Researcher: The site on this MIP18 family-like domain-containing protein mixes loops that offer backbone hydrogen bonds with helices bearing aromatic, aliphatic and polar side chains. How can a nanobody cover the greasy parts while keeping the polar groups satisfied?

The target is: MQNIIDDIYYIIYNIRDPEIPQTLGQLDVIQKEFINIEGSRITIYWKPTVKHCSFALQIALSIRVKLSQELLNYKSYKIHIIVKDNLHNQKSQIDKQVNDKERYLAAMENEYLMNFINQLIN

The starting nanobody, numbered sequentially and not by an antibody scheme, is: QVQLQESGGGLVQPGGSLRLSCAASGFTFSDYQMSWVRQAPGEGREWVSSISGGGRMSYYADSVKGRFTIARDNVKNTLYLLMDSLKSDDTAVYYCARRDGMAEIDSWGQGTQVTVSS

A model of the two together, with the target as the first chain:
């Protein structure tokens, strides 16, 4: 069986980038070494392609949405999705939105965001 | 200074077509996702369509899908909305909008009126 890091990596590898006709895995936006596990806590770092990327929230949310659909025992983990280093000018806002359960569940009710996210993950 | 200026609105009969334009300046246009948002009298804003910075991916509200086409010209720094098969429900002020990394509108224009009536 694959370990949990491999499962996570291959689930999110195929998420499409909204600008470049490649996947997040192909662009090294996500990498196995960016996935850290401590007990039930999982931290996934990812690299925006530019510092002011206007799709950063959608990309971060697409990671969470795809994991919620495809990761076995998803609800048993505390998953944190973090912009790597200081590579986005809105990092603190993005990280808060995608990691606070009330906030990301509310974002998932937004037609605009979900229309976008569904095109990235499918 | 971010500036967005819409044009191309007007009065049109049901089933008709219009092309809206939005001239953008004061920022690197091709770096930003852009949206059209509309507001009918007495109502809140309704998202209509969005397009990626490079123009490769386009998104539409269900109410306009198949009838409206969003496009951009990154050489001329212009956003477009091609509206076909217009209905009375499409009557609204249409705003060109720039989105930030939180997908929130951080700039928009004064709007252009579209009126669909017989």
């Amino acid at each position: 069986m694959q370990n949990i890091i491999d499962d996570i990596y291959y689930i999110i590898y195929n998420i499409r980038d909204p600008e470049i006709p490649q996947t997040l895995g192909q662009l090294d936006v996500i990498q196995k070494e960016f996935i850290n596990i401590e007990g039930s806590r999982i931290t996934i770092y990812w690299k925006p392609t530019v510092k002011h990327c206007s799709f950063a929230l959608q990309i971060a949310l697409s990671i969470r949405v795809k994991l919620s659909q495809e990761l076995l025992n998803y609800k048993s983990y505390k998953i944190h999705i973090i912009v790597k280093d200081n590579l986005h000018n809105q990092k603190s806002q993005i990280d808060k939105q995608v990691n606070d359960k009330e906030r990301y569940l509310a974002a998932m009710e937004n037609e605009y965001l979900m229309n976008f996210i569904n095109q990235l993950i499918n | 200074q971010v500036q967005l200026q819409e044009s191309g609105g007007g009065l049109v009969q049901p089933g008709g077509s219009l092309r809206l334009s939005c001239a953008a300046s004061g920022f690197t246009f091709s770096d930003y996702q852009m949206s059209w948002v509309r507001q009918a009298p007495g109502e809140g804003r309704e998202w209509v369509s969005s397009i990626s910075g490079g123009g490769r991916m386009s998104y539409y509200a269900d109410s306009v899908k198949g009838r409206f086409t969003i496009a951009r010209d990154n050489v001329k720094n212009t956003l477009y909305l091609l509206m076909d098969s217009l209905k009375s429900d499409d009557t609204a002020v249409y705003y060109c909008a720039r989105r930030d990394g939180m997908a929130e509108i951080d700039s928009w224009g004064q709007g252009t009126q579209v009126t669909v009536s017989s």

Modeller: We can compare variants one mutation at a time. All structures and effects come from computed predictions, not measurements.

Researcher: Does R56Y, in the binder's CDR2, gain or lose affinity relative to the start?

Modeller: It is predicted to gain affinity, and it carries forward. Arginine hydrogen-bonds to the backbone of target D17 and rests against P21. Tyrosine gives up that bond but lies across target P18, I20 and P21. A broad ring probably suits this nonpolar stretch of loop.

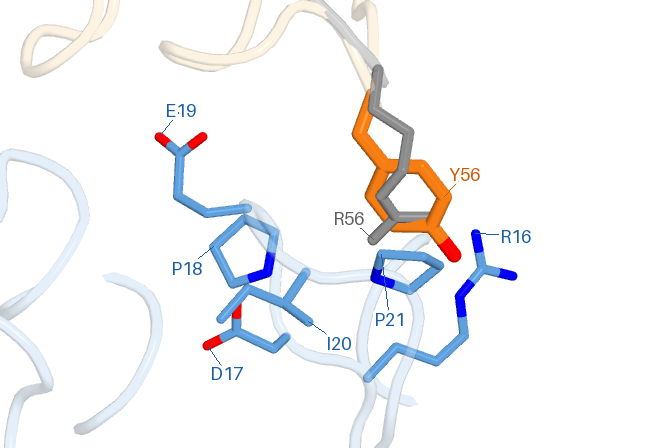
R56Y, with the old side chain gray, the new one orange and target residues R16 to P21 blue. Dashes in these pictures mark polar contacts in a single prediction; only those that persist from model to model count as bonds in the text.

Researcher: How should G101Y, in CDR3, rank against the best design so far?

Modeller: Below it in predicted binding. Glycine makes backbone hydrogen bonds with target L57 and Q90. Tyrosine reaches target S54 and bonds to Q90 and Q93, but the L57 bond disappears, as do both bonds from binder Q33 to target S54. The added bulk seems to disturb the backbone fit.

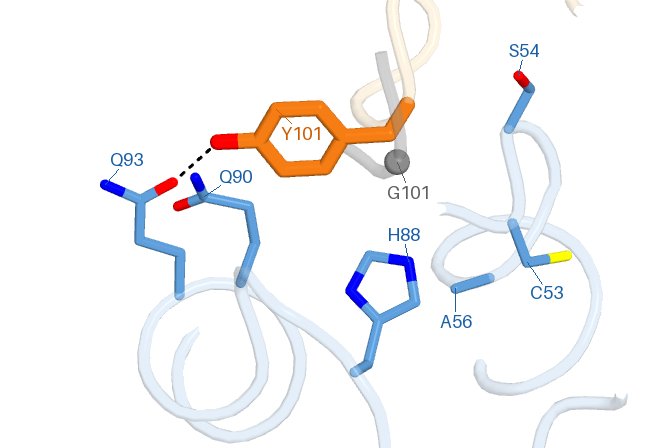
G101Y near target S54, Q90 and Q93.

Researcher: I'm curious whether R99I, also in CDR3, leaves the target bound more firmly.

Modeller: No, about as firmly in the model, so arginine stays. It leans on target Y112, whereas isoleucine only grazes S54 and Y112. Binder D31 also stops packing against target H52, at little apparent cost.

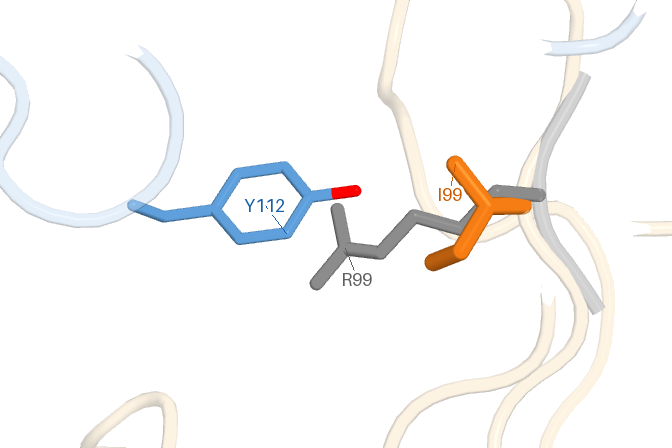
R99I beside target Y112.

Researcher: Could Y59R, in CDR2, weaken the interaction?

Modeller: Yes, it is expected to weaken it greatly. Tyrosine sits against target F116 and Q119, and the arginine variant cannot be placed reliably. A charge may be unwelcome beside that phenyl ring, though there are no trustworthy new contacts to confirm it.

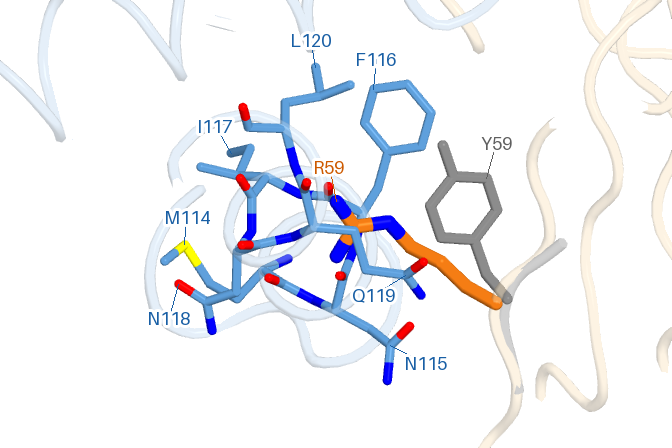
Y59R laid onto the earlier design's pose, near target N115, F116 and Q119.

Researcher: Is binding preserved, improved or reduced following G53A in CDR2?

Modeller: Preserved, by prediction, and glycine is kept. Both residues bond to target E19 through the backbone, which needs no particular side chain. Nearby contacts shuffle, with binder Y59 replacing S52 against target F55, for no clear benefit.

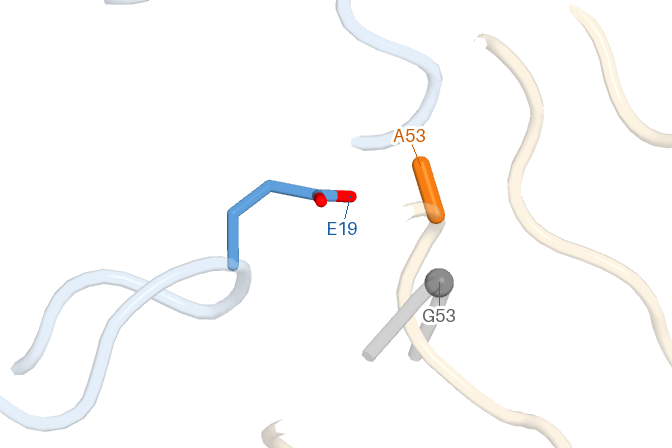
G53A beside target E19.

Researcher: Is Q33I, in CDR1, an improvement or a regression?

Modeller: A regression in computed binding. Glutamine's side chain hydrogen-bonds to target Y112 and the backbone of S54. Isoleucine keeps the main-chain bond to S54 and touches target F55 and F116, but cannot make the amide's bonds. Extra nonpolar contact apparently does not repay them.

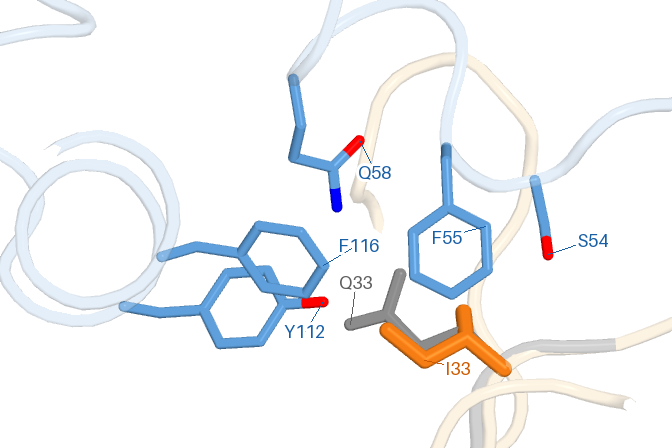
Q33I among target S54, F55, Y112 and F116.

Researcher: Does M57L, in CDR2, lose or gain affinity?

Modeller: It loses a great deal of predicted affinity. Methionine touches target P18 and L120, bridging a loop and a helix. With leucine, no dependable binding arrangement emerges. Both are hydrophobic, so I suspect that methionine's reach and unbranched shape matter.

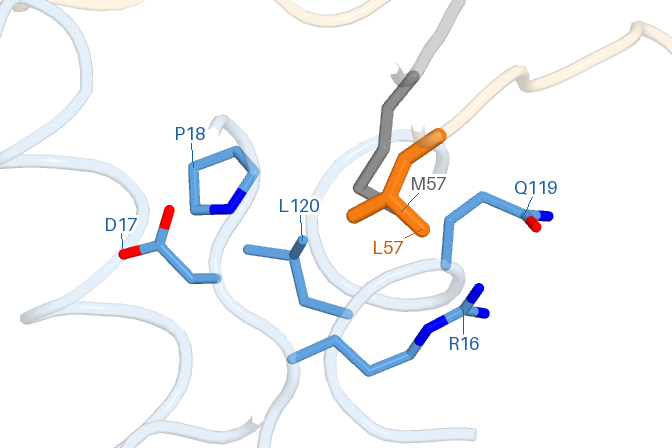
M57L near target P18, Q119 and L120.

Researcher: Where does M102H, in CDR3, rank against the best design so far?

Modeller: Below it, as modelled. Methionine lies along target Q93, I94 and Q97, while the histidine variant's placement is uncertain. A rigid, more polar ring may follow that helix less well than a flexible chain.

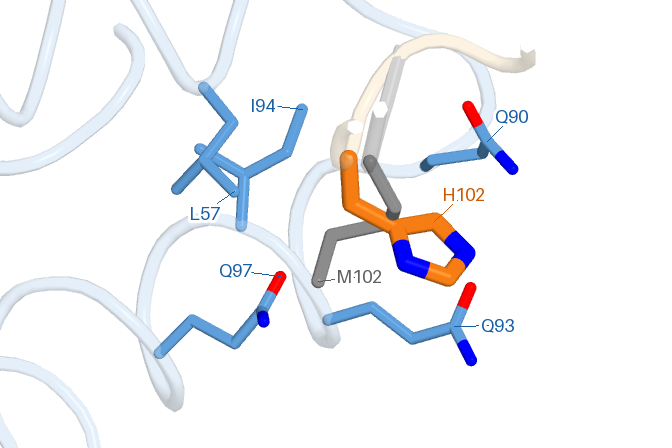
M102H near target Q93, I94 and Q97.

Researcher: Does S52R, in CDR2, leave the target held more firmly?

Modeller: No, far less firmly in the prediction. Serine bonds to the backbone of target P18 and nestles against F55. Arginine yields no convincing pose, plausibly because it is too long for the space that serine occupies.

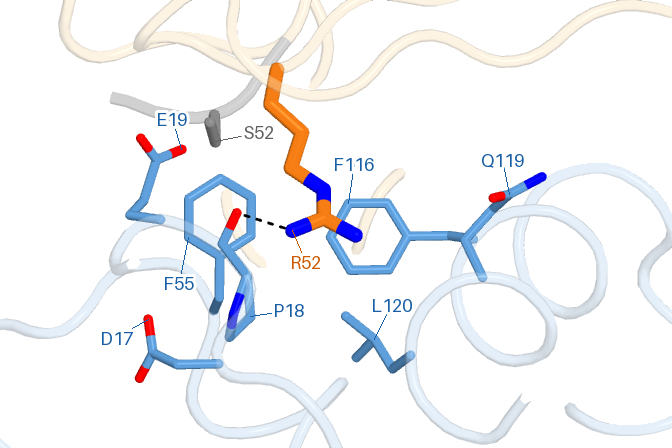
S52R near target P18, E19 and F55.

Researcher: Could Y59I, in CDR2, weaken the interaction?

Modeller: Unlikely; it is predicted to strengthen it greatly, and it joins R56Y in the best design so far. Isoleucine keeps tyrosine's contacts with target F116 and Q119 and adds Y112 and N115. Binder M57 now reaches target F116 too. A compact hydrophobe may let this helix settle closer than either tyrosine or arginine allows.

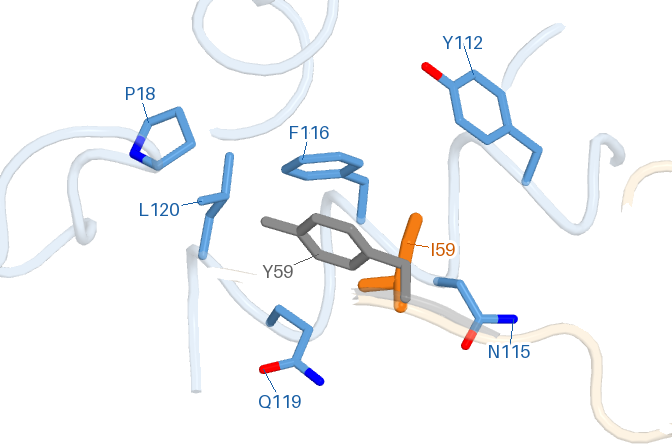
Y59I beside target Y112, N115, F116 and Q119.

Researcher: Is binding preserved, improved or reduced with Y56E in CDR2?

Modeller: Reduced, according to the model. Tyrosine here covers target P18 through P21 and bonds to R16. Glutamate only brushes target P18 and E19. Lost ring contact probably explains this, perhaps compounded by bringing a negative charge near E19.

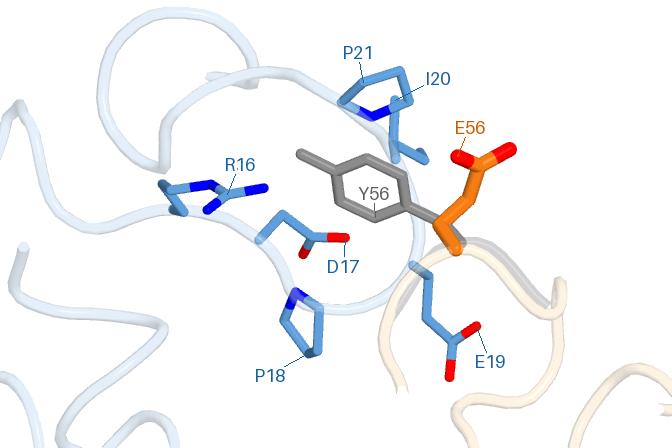
Y56E beside the target loop from R16 to P21.

Researcher: In binding terms, is A103I, in CDR3, an improvement or a regression?

Modeller: Neither; it is predicted to perform on par, so alanine stays. Alanine touches target Y112, while isoleucine reaches Q97, A107 and L113. However, binder G101 loses its backbone bonds to target L57 and Q90, so the gains and losses may cancel.

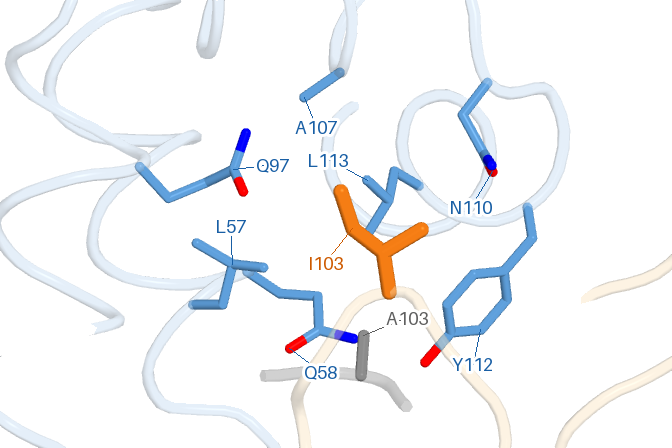
A103I among target Q97, A107, Y112 and L113.

Researcher: Can you tell me whether G54F, in CDR2, gains or loses affinity?

Modeller: Neither is predicted, and it is not adopted. The backbone bond to target E19 persists, the ring adds contact with that residue, and binder S58 gains a bond to target Q119. A charged glutamate probably offers a phenyl ring little reward.

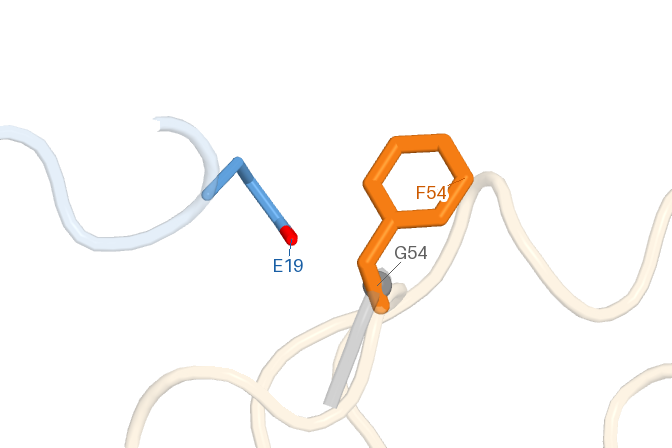
G54F beside target E19.

Researcher: How should M57V, in CDR2, be ranked?

Modeller: Below the best design so far in modelled binding. Methionine spans target P18, F116, Q119 and L120, but valine retains only F116 and Q119. Binder Y56 also loses touch with target R16 and P18. As with leucine, a shorter, branched chain seems unable to bridge loop and helix.

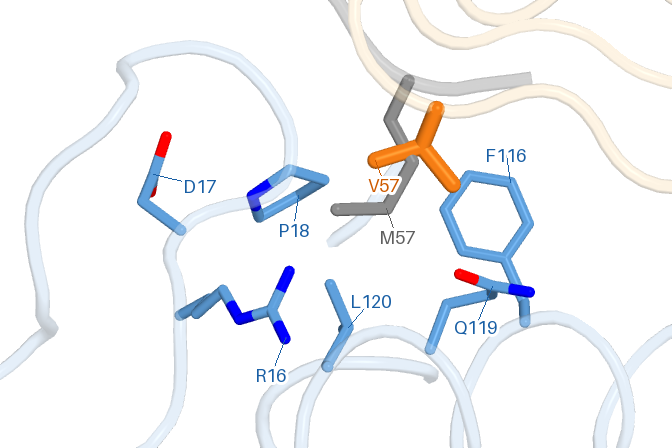
M57V near target P18, F116, Q119 and L120.

Researcher: I wonder whether Q33A, in CDR1, holds the target more firmly.

Modeller: No, the computed binding is much weaker. Alanine keeps the main-chain bond to target S54 and contact with F55, but loses the side-chain bonds to S54 and Y112. Binder D62 also loses its bond to target E111. Together with the isoleucine result, this suggests that the amide is important.

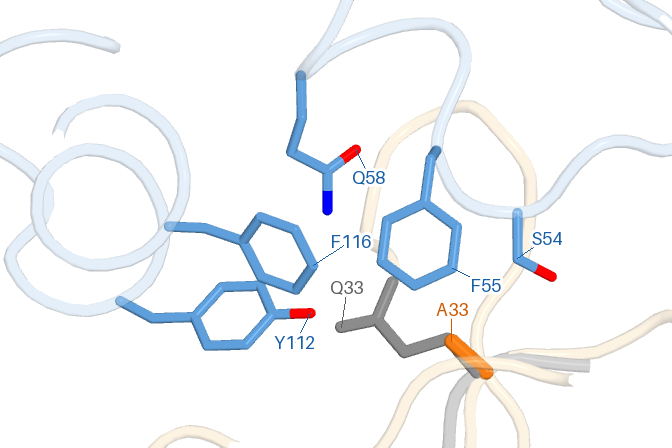
Q33A among target S54, F55 and Y112.

Researcher: Could M102L, in CDR3, weaken binding?

Modeller: Unlikely; it is expected to stay similar, and methionine remains. Leucine keeps contact with target Q90, Q93 and I94 while missing Q97, and binder Y56 loses its bond to target R16. This helix appears to accept another aliphatic chain more readily than histidine.

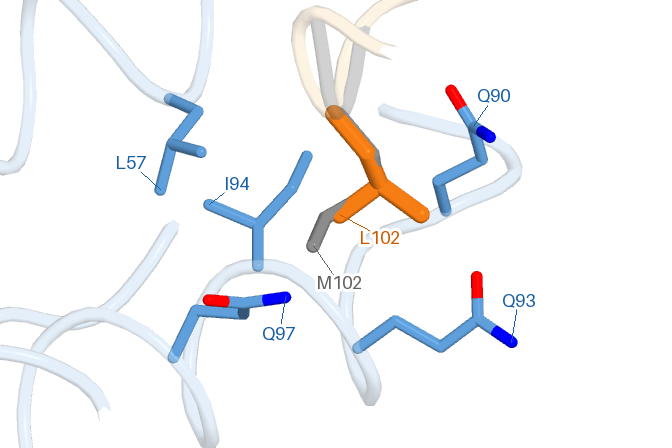
M102L beside target Q90, Q93, I94 and Q97.

Researcher: With Y59I now present, does R99I in CDR3 preserve, improve or reduce binding?

Modeller: It improves predicted binding and is carried forward. Arginine's contact with target Y112 gives way to a backbone bond to target S54, and binder Q33 no longer packs against Y112. The same mutation is neutral without Y59I, so its value seems to depend on context, though the contacts do not fully explain why.

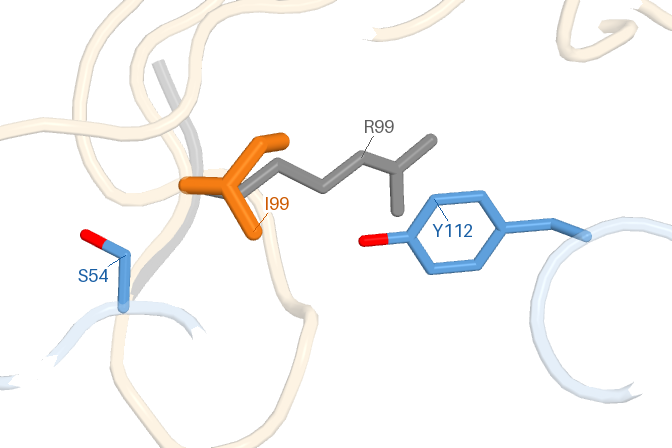
R99I near target S54 and Y112.

Researcher: Is I99F, at that same position, an improvement or a regression?

Modeller: A predicted regression. Phenylalanine restores contact with target Y112 but gives up the backbone bond to S54. Since arginine also touches Y112, how the loop sits may matter more here than reaching that ring.

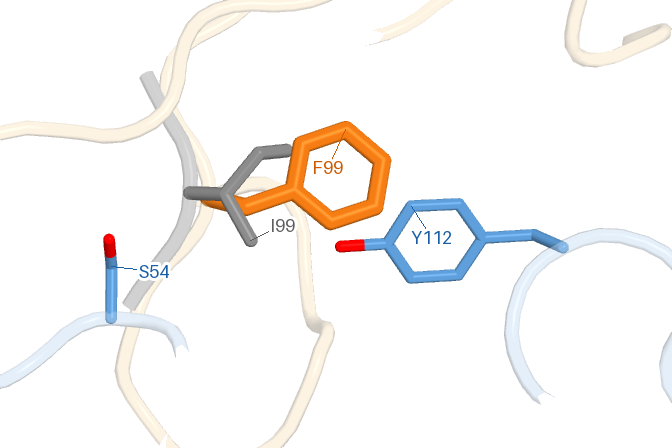
I99F near target S54 and Y112.

Researcher: On the current background, does S52R in CDR2 gain or lose affinity?

Modeller: It again loses predicted affinity heavily. Serine still bonds to the backbone of target P18 and touches F55, and the arginine variant again has no reliable placement. The mutations elsewhere apparently make no room for it.

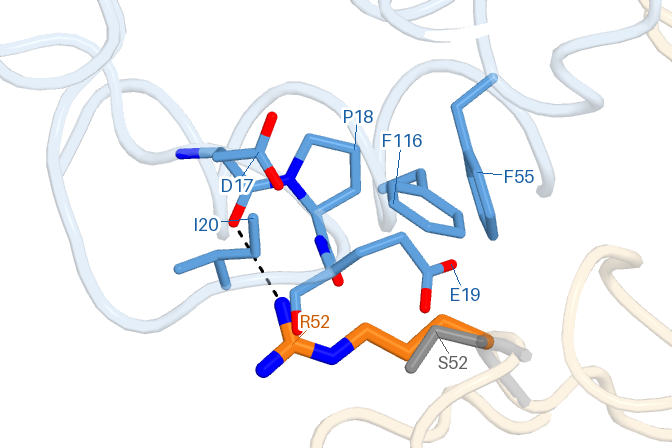
S52R near target P18, E19, I20 and F55.

Researcher: Which design ranks best overall?

Modeller: R56Y/Y59I/R99I, which is predicted to bind far better than the start, with a confidently modelled interface.

Its sequence is: QVQLQESGGGLVQPGGSLRLSCAASGFTFSDYQMSWVRQAPGEGREWVSSISGGGYMSIYADSVKGRFTIARDNVKNTLYLLMDSLKSDDTAVYYCARIDGMAEIDSWGQGTQVTVSS

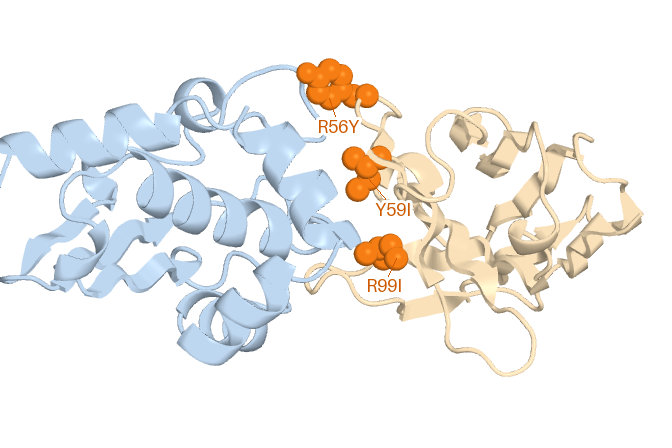
The whole complex, with the target pale blue, the binder pale orange and the R56Y/Y59I/R99I side chains as orange spheres.

Researcher: What does this target want from a binder?

Modeller: The predictions favor carefully shaped hydrophobic side chains in CDR2. These are an aromatic ring at binder position 56 over target P18, I20 and P21, methionine at 57 reaching from target P18 to L120, and compact isoleucine at 59 against the helix carrying target Y112 and F116. In CDR3, they favor isoleucine at 99 once I59 is present, and methionine or leucine at 102 along target Q93 and I94.

They also favor keeping the binder's polar anchors: Q33 for bonds to target S54 and Y112, small S52 for the backbone of target P18, and G101 for backbone bonds to target L57 and Q90. The larger side chains tried at binder positions 53, 54 and 103 bring no clear gain. The changes to avoid in the binder are arginine at 52 or 59, glutamate at 56, shorter branched chains at 57, loss of the amide at 33, and rings at 99, 101 or 102.